The target is a bacterial ACB domain-containing protein: MTDINAQFVQAQEDAKQLPERPGNLTLLRLYALYKQAIDGDVHGDKPGFTDIVGKYKYDAWAALKGTAPDAAKQQYVELIEALKSGTAA

The starting nanobody, numbered sequentially along its chain, is: QWQLVESGGGLVQAGGSLRLSCTASGFEVGIAIVGWYRQTAGNEREWVALILDPDNINYADSVKGRFTISRDNAKNTVYLQMNSLKPEDTAVYYCTAFKLDFTKDSSIQYWGQGTPVTVSS

A model of the two together, with the target as the first chain:
């Protein structure tokens, strides 16, 4: 069984070759899982609505507070696999 | 080059309606996060409405129930239907778009030129 770190690196490469571009909510979830896996719990100043995309990215990341980095990596891998197989949007 | 061009602004009496249009070129509105902001003199731009995905549409509290954002992917156009207009809705309305990149912390936001709306009492 490949370790989770290797799977996470491979999933990031697979994301570049997805058969269709995921929807924006799914892209926010991928971003949030990546940030939680790499940088841990949300930190820094929350963007306001003048930076609306930054606000959505921050909020998606904040929703994962408390998720262990390896759990975030696993969820990222699972989401990419679902997108590759066409069972997620 | 990503471009956004607004139209449909003007003068309207309180209680009236206007529909703003925003035609995009250089990208497809169906894959972008698209929305509307407004700005009164001397203030920062204020968020009005946003389409994140077809099933995720959000409005500022001050316009909920009165404004509807939509898009027509075939025409590559975003709309803002503004009903029950009030004098406090007077502003320059700006269309905006982002293309979300989940591999980066930064993003590029594109703006139209703005279309002025005046609501008289």
């Amino acid at each position: 069984m490949t370790d989770i770190n290797a799977q996470f690196v491979q999933a990031q490469e697979d994301a570049k070759q997805l058969p269709e571009r995921p929807g924006n909510l799914t892209l926010l979830r991928l971003y949030a899982l990546y940030k939680q896996a790499i940088d841990g719990d949300v930190h820094g100043d929350k963007p306001g609505f003048t930076d609306i995309v930054g606000k959505y990215k921050y909020d998606a990341w904040a929703a994962l507070k408390g998720t262990a980095p390896d759990a975030a990596k696993q969820q990222y891998v699972e989401l990419i696999e679902a997108l590759k197989s066409g069972t997620a949007a | 080059q990503w471009q956004l061009v607004e139209s449909g602004g003007g003068l309207v009496q309180a209680g009236g309606s206007l529909r703003l249009s925003c035609t995009a070129s250089g990208f497809e509105v169906g894959i972008a996060i698209v929305g509307w902001y407004r700005q009164t003199a001397g203030n920062e731009r204020e968020w009005v409405a946003l389409i994140l995905d077809p099933d995720n549409i959000n409005y500022a509290d001050s316009v909920k129930g009165r404004f509807t954002i939509s898009r027509d992917n075939a025409k590559n156009t975003v709309y803002l239907q503004m009903n029950s207009l009030k004098p406090e809705d007077t502003a320059v309305y700006y269309c905006t778009a982002f293309k979300l990149d989940f591999t980066k912390d930064s993003s590029i936001q594109y703006w139209g030129q703005g279309t002025p709306v005046t609501v008289s009492s």

All structures and binding changes here come from computation, and none has been observed experimentally.

The first mutant changes the binder's lysine 104 to methionine in CDR3, where the lysine only grazes target Tyr31 and Lys57. Might it be expected to bind more poorly than its parent, the starting design?

Prediction: No; binding should be similar, so the parent stays. Met104 rests against target Tyr31 and makes a backbone hydrogen bond to Lys57. Hydrogen bonds to target Tyr31 and Tyr56 disappear elsewhere, perhaps cancelling the gain.

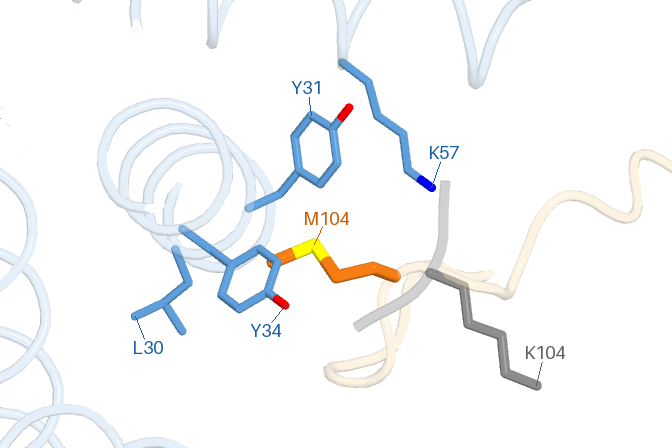
Lysine 104 (gray) to methionine (orange), with target Leu30, Tyr31, Tyr34 and Lys57 (blue). Here and below, any dashes link polar atoms that lie close in one sampled model; the text follows the consensus of the predictions, so the two can differ.

Next come leucine 52 to threonine in CDR2 and phenylalanine 98 to methionine in CDR3. The leucine nestles among target Asn24, Leu25, Leu28 and Tyr56; the phenylalanine meets Val53. Is this pair affinity-enhancing, affinity-reducing or affinity-neutral?

Prediction: Affinity-reducing. The mutant cannot be placed reliably, so its contacts are unknown. Small, polar threonine may cover that largely hydrophobic patch poorly, but either swap could be responsible.

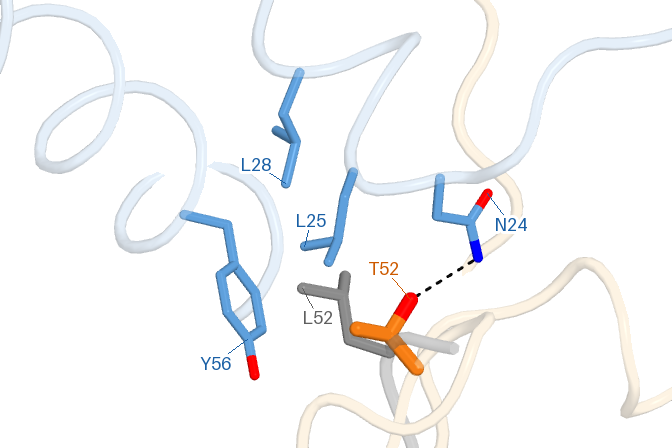
Leucine 52 to threonine, with target Asn24, Leu25, Leu28 and Tyr56.

Consider phenylalanine 102 to tryptophan, at a CDR3 position touching target Ala15, Leu27, Leu30 and Tyr31. Is it an improvement over the parent?

Prediction: No, it is on par. The larger ring keeps those contacts except Ala15, suggesting that extra bulk adds little here.

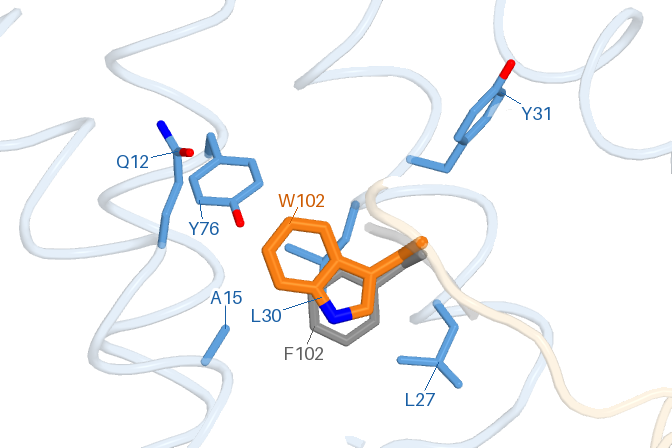
Phenylalanine 102 to tryptophan, with target Ala15, Leu27, Leu30 and Tyr31.

Serine 107 to threonine alters a CDR3 residue that just brushes target Val53 and Lys57. How does binding shift, if at all?

Prediction: It shifts upward, and this mutant becomes the parent. Thr107 hydrogen-bonds to target Lys57, which also gains a salt bridge with binder Asp105. Threonine's added methyl group may hold its hydroxyl in a useful orientation.

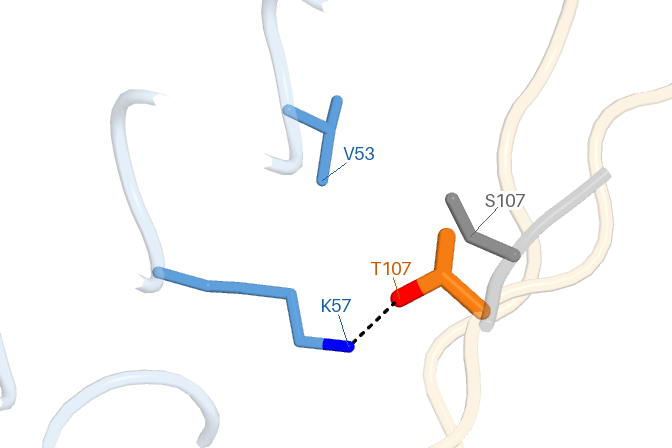
Serine 107 to threonine, with target Val53 and Lys57.

One mutant combines valine 34 to methionine in CDR1, asparagine 56 to threonine in CDR2, and phenylalanine 102 to proline. The valine has no lasting target contact, the asparagine skims target Leu25 and Tyr56, and the phenylalanine touches Ala15, Leu27 and Leu30. Should we expect poorer binding?

Prediction: No; binding should be similar, and the parent stays. Met34 remains uninvolved, Thr56 meets target Tyr56, and Pro102 keeps target Leu27 and Leu30. A compact nonpolar ring seems sufficient for these leucines.

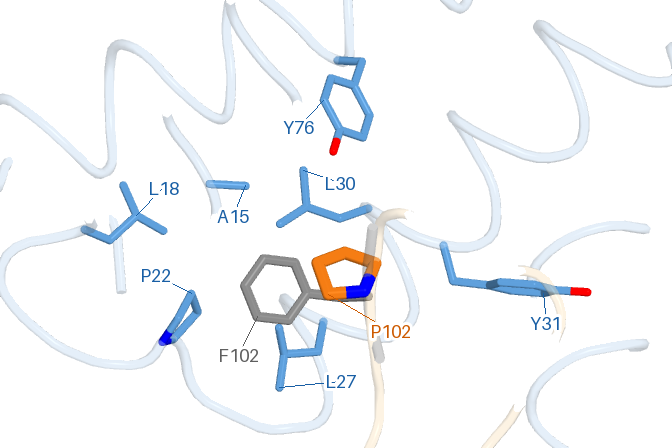
Phenylalanine 102 to proline, with target Ala15, Leu27 and Leu30.

Now glycine 30 to threonine, at a CDR1 position without stable target contact, accompanies phenylalanine 102 to proline, beside target Ala15, Leu27 and Leu30. How would you categorise the effect on affinity?

Prediction: Affinity-neutral, and neither swap is kept. Thr30 finds no steady partner, while proline again appears to substitute adequately against the target leucines.

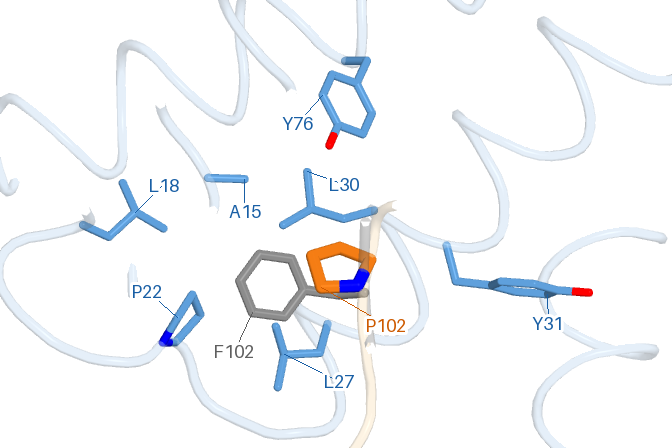
Phenylalanine 102 to proline, near target Leu27, Leu30 and Tyr76.

Isoleucine 33 to asparagine changes a CDR1 residue lying against target Asn24. Does it improve on the parent?

Prediction: No, it is a large step backward, and no dependable bound arrangement emerges. The residues are similar in size, so the likely cost is placing a polar amide where the interface favors hydrocarbon.

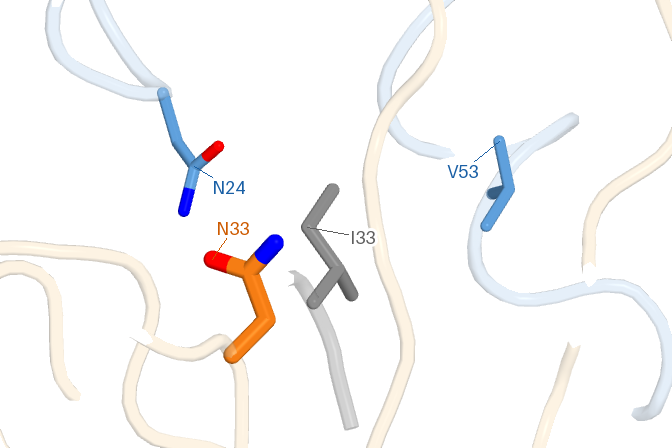
Isoleucine 33 to asparagine, with target Asn24 and Val53.

Take asparagine 56 to glycine with aspartate 105 to alanine. The asparagine hardly reaches target Leu25 and Tyr56; the CDR3 aspartate hydrogen-bonds to Tyr31 and forms salt bridges with Lys35 and Lys57. Which way, if any, does binding move?

Prediction: It moves downward. Gly56 has no steady contact, and Ala105 retains only packing against target Tyr31. Losing the charge that complements the lysines is a plausible cause, though glycine's flexibility may contribute.

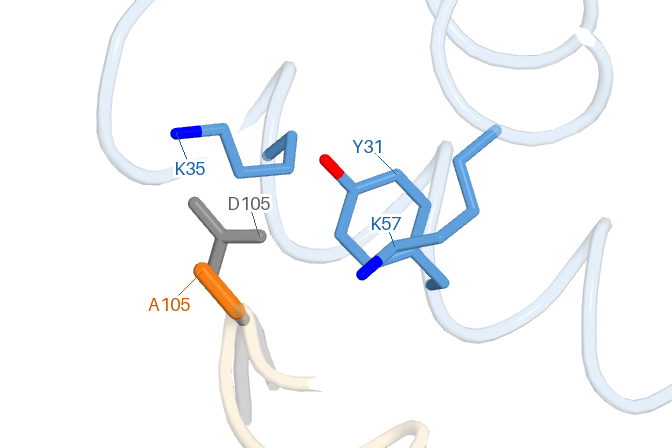
Aspartate 105 to alanine, with target Tyr31, Lys35 and Lys57.

In CDR3, phenylalanine 98 to tyrosine comes with lysine 99 to leucine. The phenylalanine touches target Ile52 and Val53; the lysine has no regular partner. Might this mutant bind more poorly?

Prediction: No; similar binding is expected, and the parent stays. Tyr98 keeps target Val53, and Leu99 merely brushes target Arg21. The ring's added hydroxyl seems tolerated.

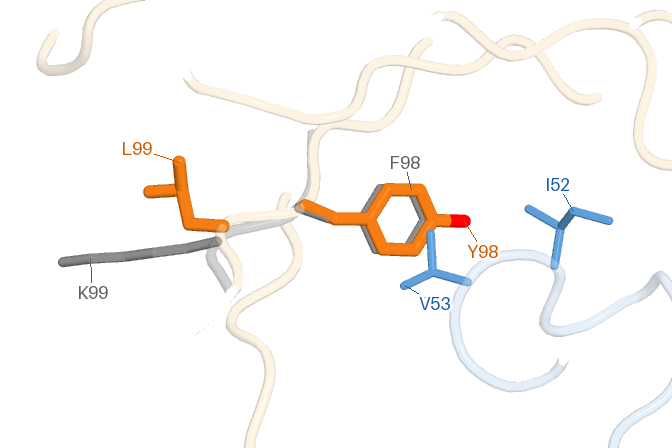
Phenylalanine 98 to tyrosine and lysine 99 to leucine, with target Ile52 and Val53.

Another mutant carries isoleucine 33 to leucine, asparagine 56 to histidine and aspartate 105 to serine. The isoleucine touches target Asn24, the asparagine grazes Leu25 and Tyr56, and the aspartate engages Tyr31, Lys35 and Lys57. Is affinity enhanced, reduced or unchanged?

Prediction: Reduced. Leu33 keeps target Asn24 and His56 meets target Leu25, but Ser105 offers only a backbone hydrogen bond to target Lys57. The missing salt bridges are again suspect, although the swaps are not separated.

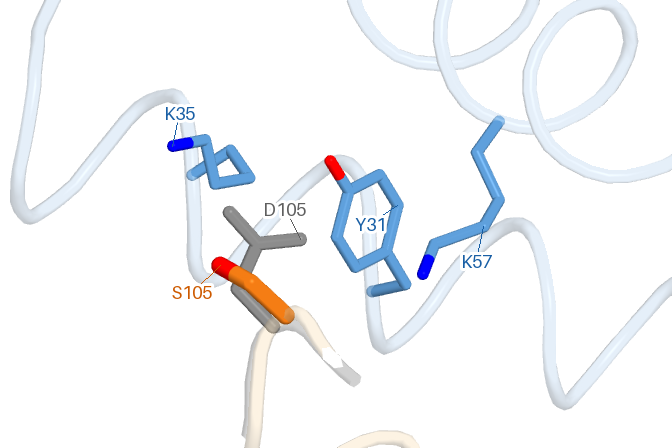
Aspartate 105 to serine, with target Tyr31, Lys35 and Lys57.

Combine glycine 30 to threonine, isoleucine 31 to lysine and phenylalanine 102 to proline. The glycine lacks steady contacts, the CDR1 isoleucine's backbone hydrogen-bonds to target Arg21 and Asn24, and the phenylalanine touches Ala15, Leu27 and Leu30. Is this an improvement over the parent?

Prediction: Yes, an improvement, and all three swaps carry forward. Lys31 lies along target Arg21 and Gly23 and hydrogen-bonds to the Arg21 backbone. Thr30 grazes target Asn24, while Pro102 keeps the leucines and adds a backbone hydrogen bond to target Tyr76. The other two swaps together were neutral on the same parent, so Lys31 makes the difference in this combination, probably because its long, flexible side chain can follow the target loop.

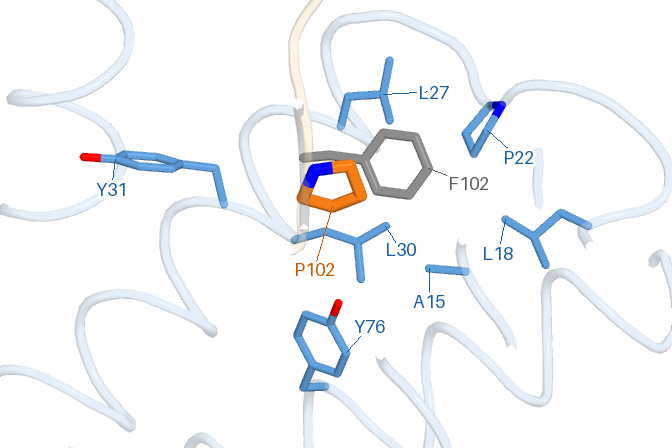
Phenylalanine 102 to proline, with target Ala15, Leu27, Leu30 and Tyr76.

Threonine 103 to alanine and lysine 104 to serine shorten neighboring CDR3 residues. The threonine touches target Gln12; the lysine skims Tyr31 and Tyr34. Can you tell how binding shifts, if at all?

Prediction: It shifts upward, giving a new parent. Ala103 keeps target Gln12 and adds packing and a backbone hydrogen bond with Tyr34, while Ser104 stays peripheral. Smaller side chains may let the loop settle closer, even though binder Asp105 now approaches the like-charged target Asp39.

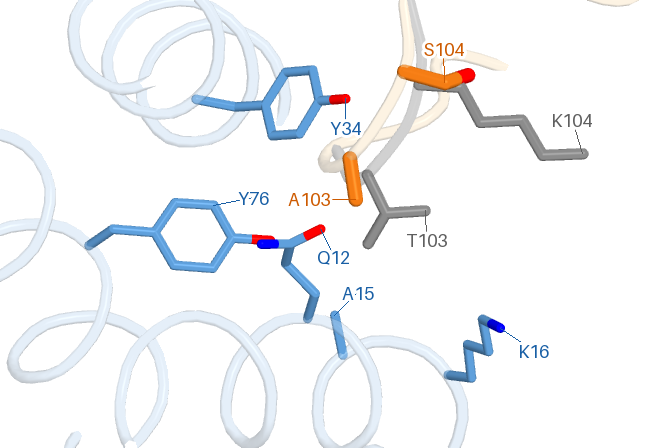
Threonine 103 to alanine and lysine 104 to serine, with target Gln12 and Tyr34.

Try threonine 30 to tyrosine, leucine 100 to aspartate and proline 102 to alanine. The threonine grazes target Gly23 and Asn24, the CDR3 leucine contacts Arg21, Leu27, Leu28 and Lys57, and the proline meets Leu27, Leu30 and Tyr76. Might binding be poorer?

Prediction: Yes, much poorer binding is expected. Tyr30 remains marginal. Asp100 forms a salt bridge with target Lys57 and Ala102 keeps the bond to target Tyr76, but neither packs against the target leucines. A new charge pair apparently cannot replace that hydrophobic cover.

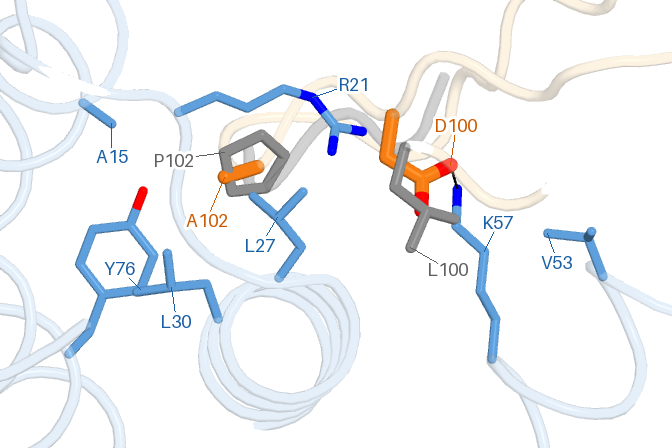
Proline 102 to alanine and leucine 100 to aspartate, with target Leu27, Leu30, Lys57 and Tyr76.

Pair phenylalanine 98 to isoleucine with proline 102 to phenylalanine. The outgoing phenylalanine touches target Val53, and the proline meets Leu27, Leu30 and Tyr76. Which category fits: enhancing, reducing or neutral?

Prediction: Strongly affinity-reducing. Ile98 keeps target Val53; Phe102 gains target Ala15 but loses the Tyr76 bond, and packing on the target's Arg21 loop thins. Phenylalanine matched proline earlier, so either it fits the remodelled CDR3 less well or position 98 misses its aromatic ring, possibly both.

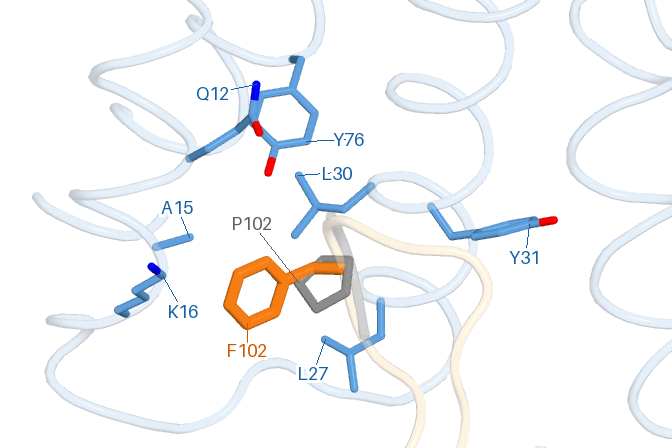
Proline 102 to phenylalanine, with target Ala15, Leu27, Leu30 and Tyr76.

Here the swaps are lysine 31 to asparagine, phenylalanine 98 to tyrosine and alanine 103 to threonine. The lysine spans target Arg21, Pro22 and Gly23, the phenylalanine touches Val53, and the alanine meets Gln12 and Tyr34. Does this improve on the parent?

Prediction: No, it is a step backward. The hydrogen bonds survive and Tyr98 keeps target Val53, but Asn31 loses target Pro22 and Gly23, and Thr103 stops packing against target Tyr34. Either loss could explain the decline.

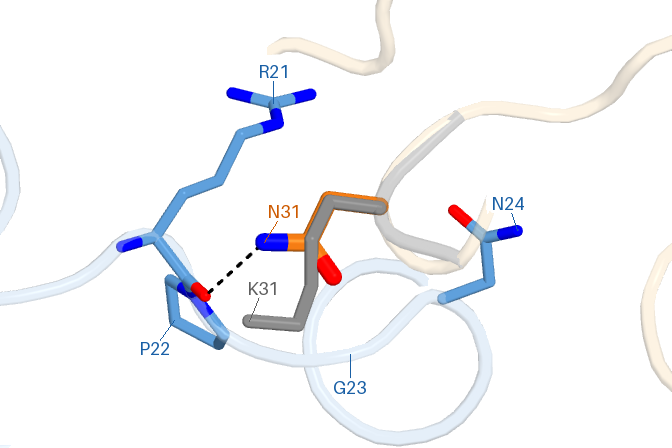
Lysine 31 to asparagine, with target Arg21, Pro22 and Gly23.

Consider serine 104 to phenylalanine with threonine 107 to tryptophan. The serine lightly touches target Tyr31 and Tyr34, and the threonine hydrogen-bonds to Lys57. Does binding shift, and how?

Prediction: It shifts sharply downward. Phe104 reaches target Leu30, Tyr31 and Tyr34, and Trp107 reaches target Leu28, Val53 and Lys57. However, the binder moves, losing the threonine's hydrogen bond and packing along the target's Arg21 loop. The bulky rings probably gain their contacts by displacing the rest of the interface.

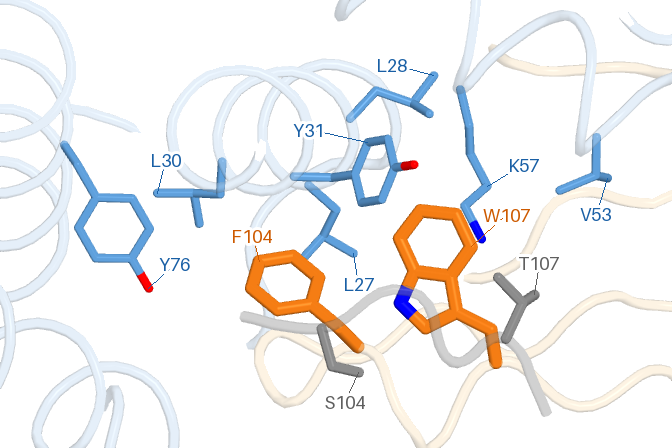
Threonine 107 to tryptophan and serine 104 to phenylalanine, with target Leu28, Tyr31, Val53 and Lys57.

Lysine 99 to valine accompanies threonine 107 to aspartate. The lysine now rests against target Arg21, and the threonine hydrogen-bonds to Lys57. Would you expect poorer binding?

Prediction: Yes, poorer binding is expected. Asp107 forms a salt bridge with target Lys57, but Val99 scarcely reaches target Arg21, and binder Trp2 and Lys31 lose packing on that loop. These losses may outweigh the charge pair, though neither swap is tested alone.

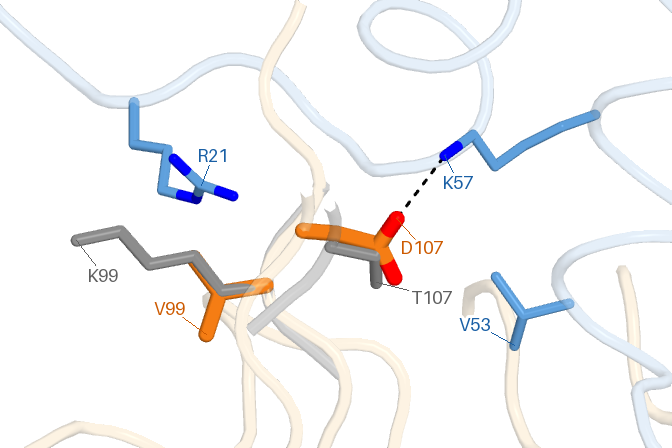
Threonine 107 to aspartate and lysine 99 to valine, with target Arg21, Val53 and Lys57.

The best design carries Thr30, Lys31, Pro102, Ala103, Ser104 and Thr107, and is predicted to bind far better than the start: QWQLVESGGGLVQAGGSLRLSCTASGFEVTKAIVGWYRQTAGNEREWVALILDPDNINYADSVKGRFTISRDNAKNTVYLQMNSLKPEDTAVYYCTAFKLDPASDSTIQYWGQGTPVTVSS

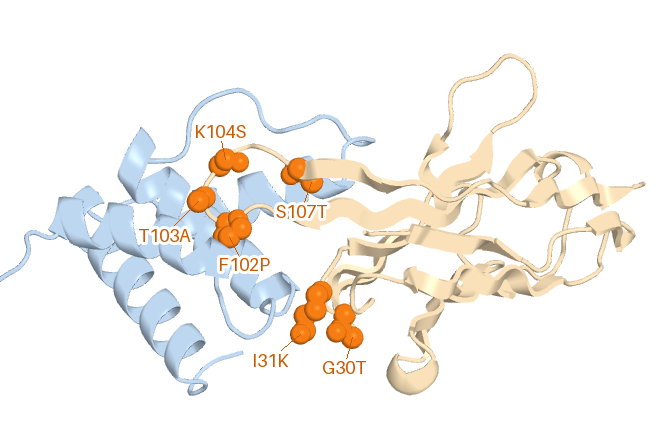
The final complex, with the target pale blue, the binder pale orange and side chains that differ from the start as orange spheres.

Against this target, the predictions favor hydrophobic cover for its helices. Binder Leu52, Leu100 and Pro102 together cover target Leu25, Leu27, Leu28 and Leu30, while binder Ile33, Trp47, Leu50 and an aromatic residue at 98 meet the patch formed by target Ile52, Val53 and Tyr56.

Around that core, they favor lysine at 31 along the target's Arg21 loop, aspartate at 105 facing target Tyr31 and Lys35, and threonine at 107 for target Lys57. Compact residues at 102 to 104 appear to help the binder's backbone reach target Tyr76 and Tyr34. They disfavor asparagine at 33 and, judging from combined swaps, polar replacements at 52 or 100, loss of the charge at 105, and large rings at both 104 and 107. An added contact or salt bridge seems of little use when it costs packing elsewhere.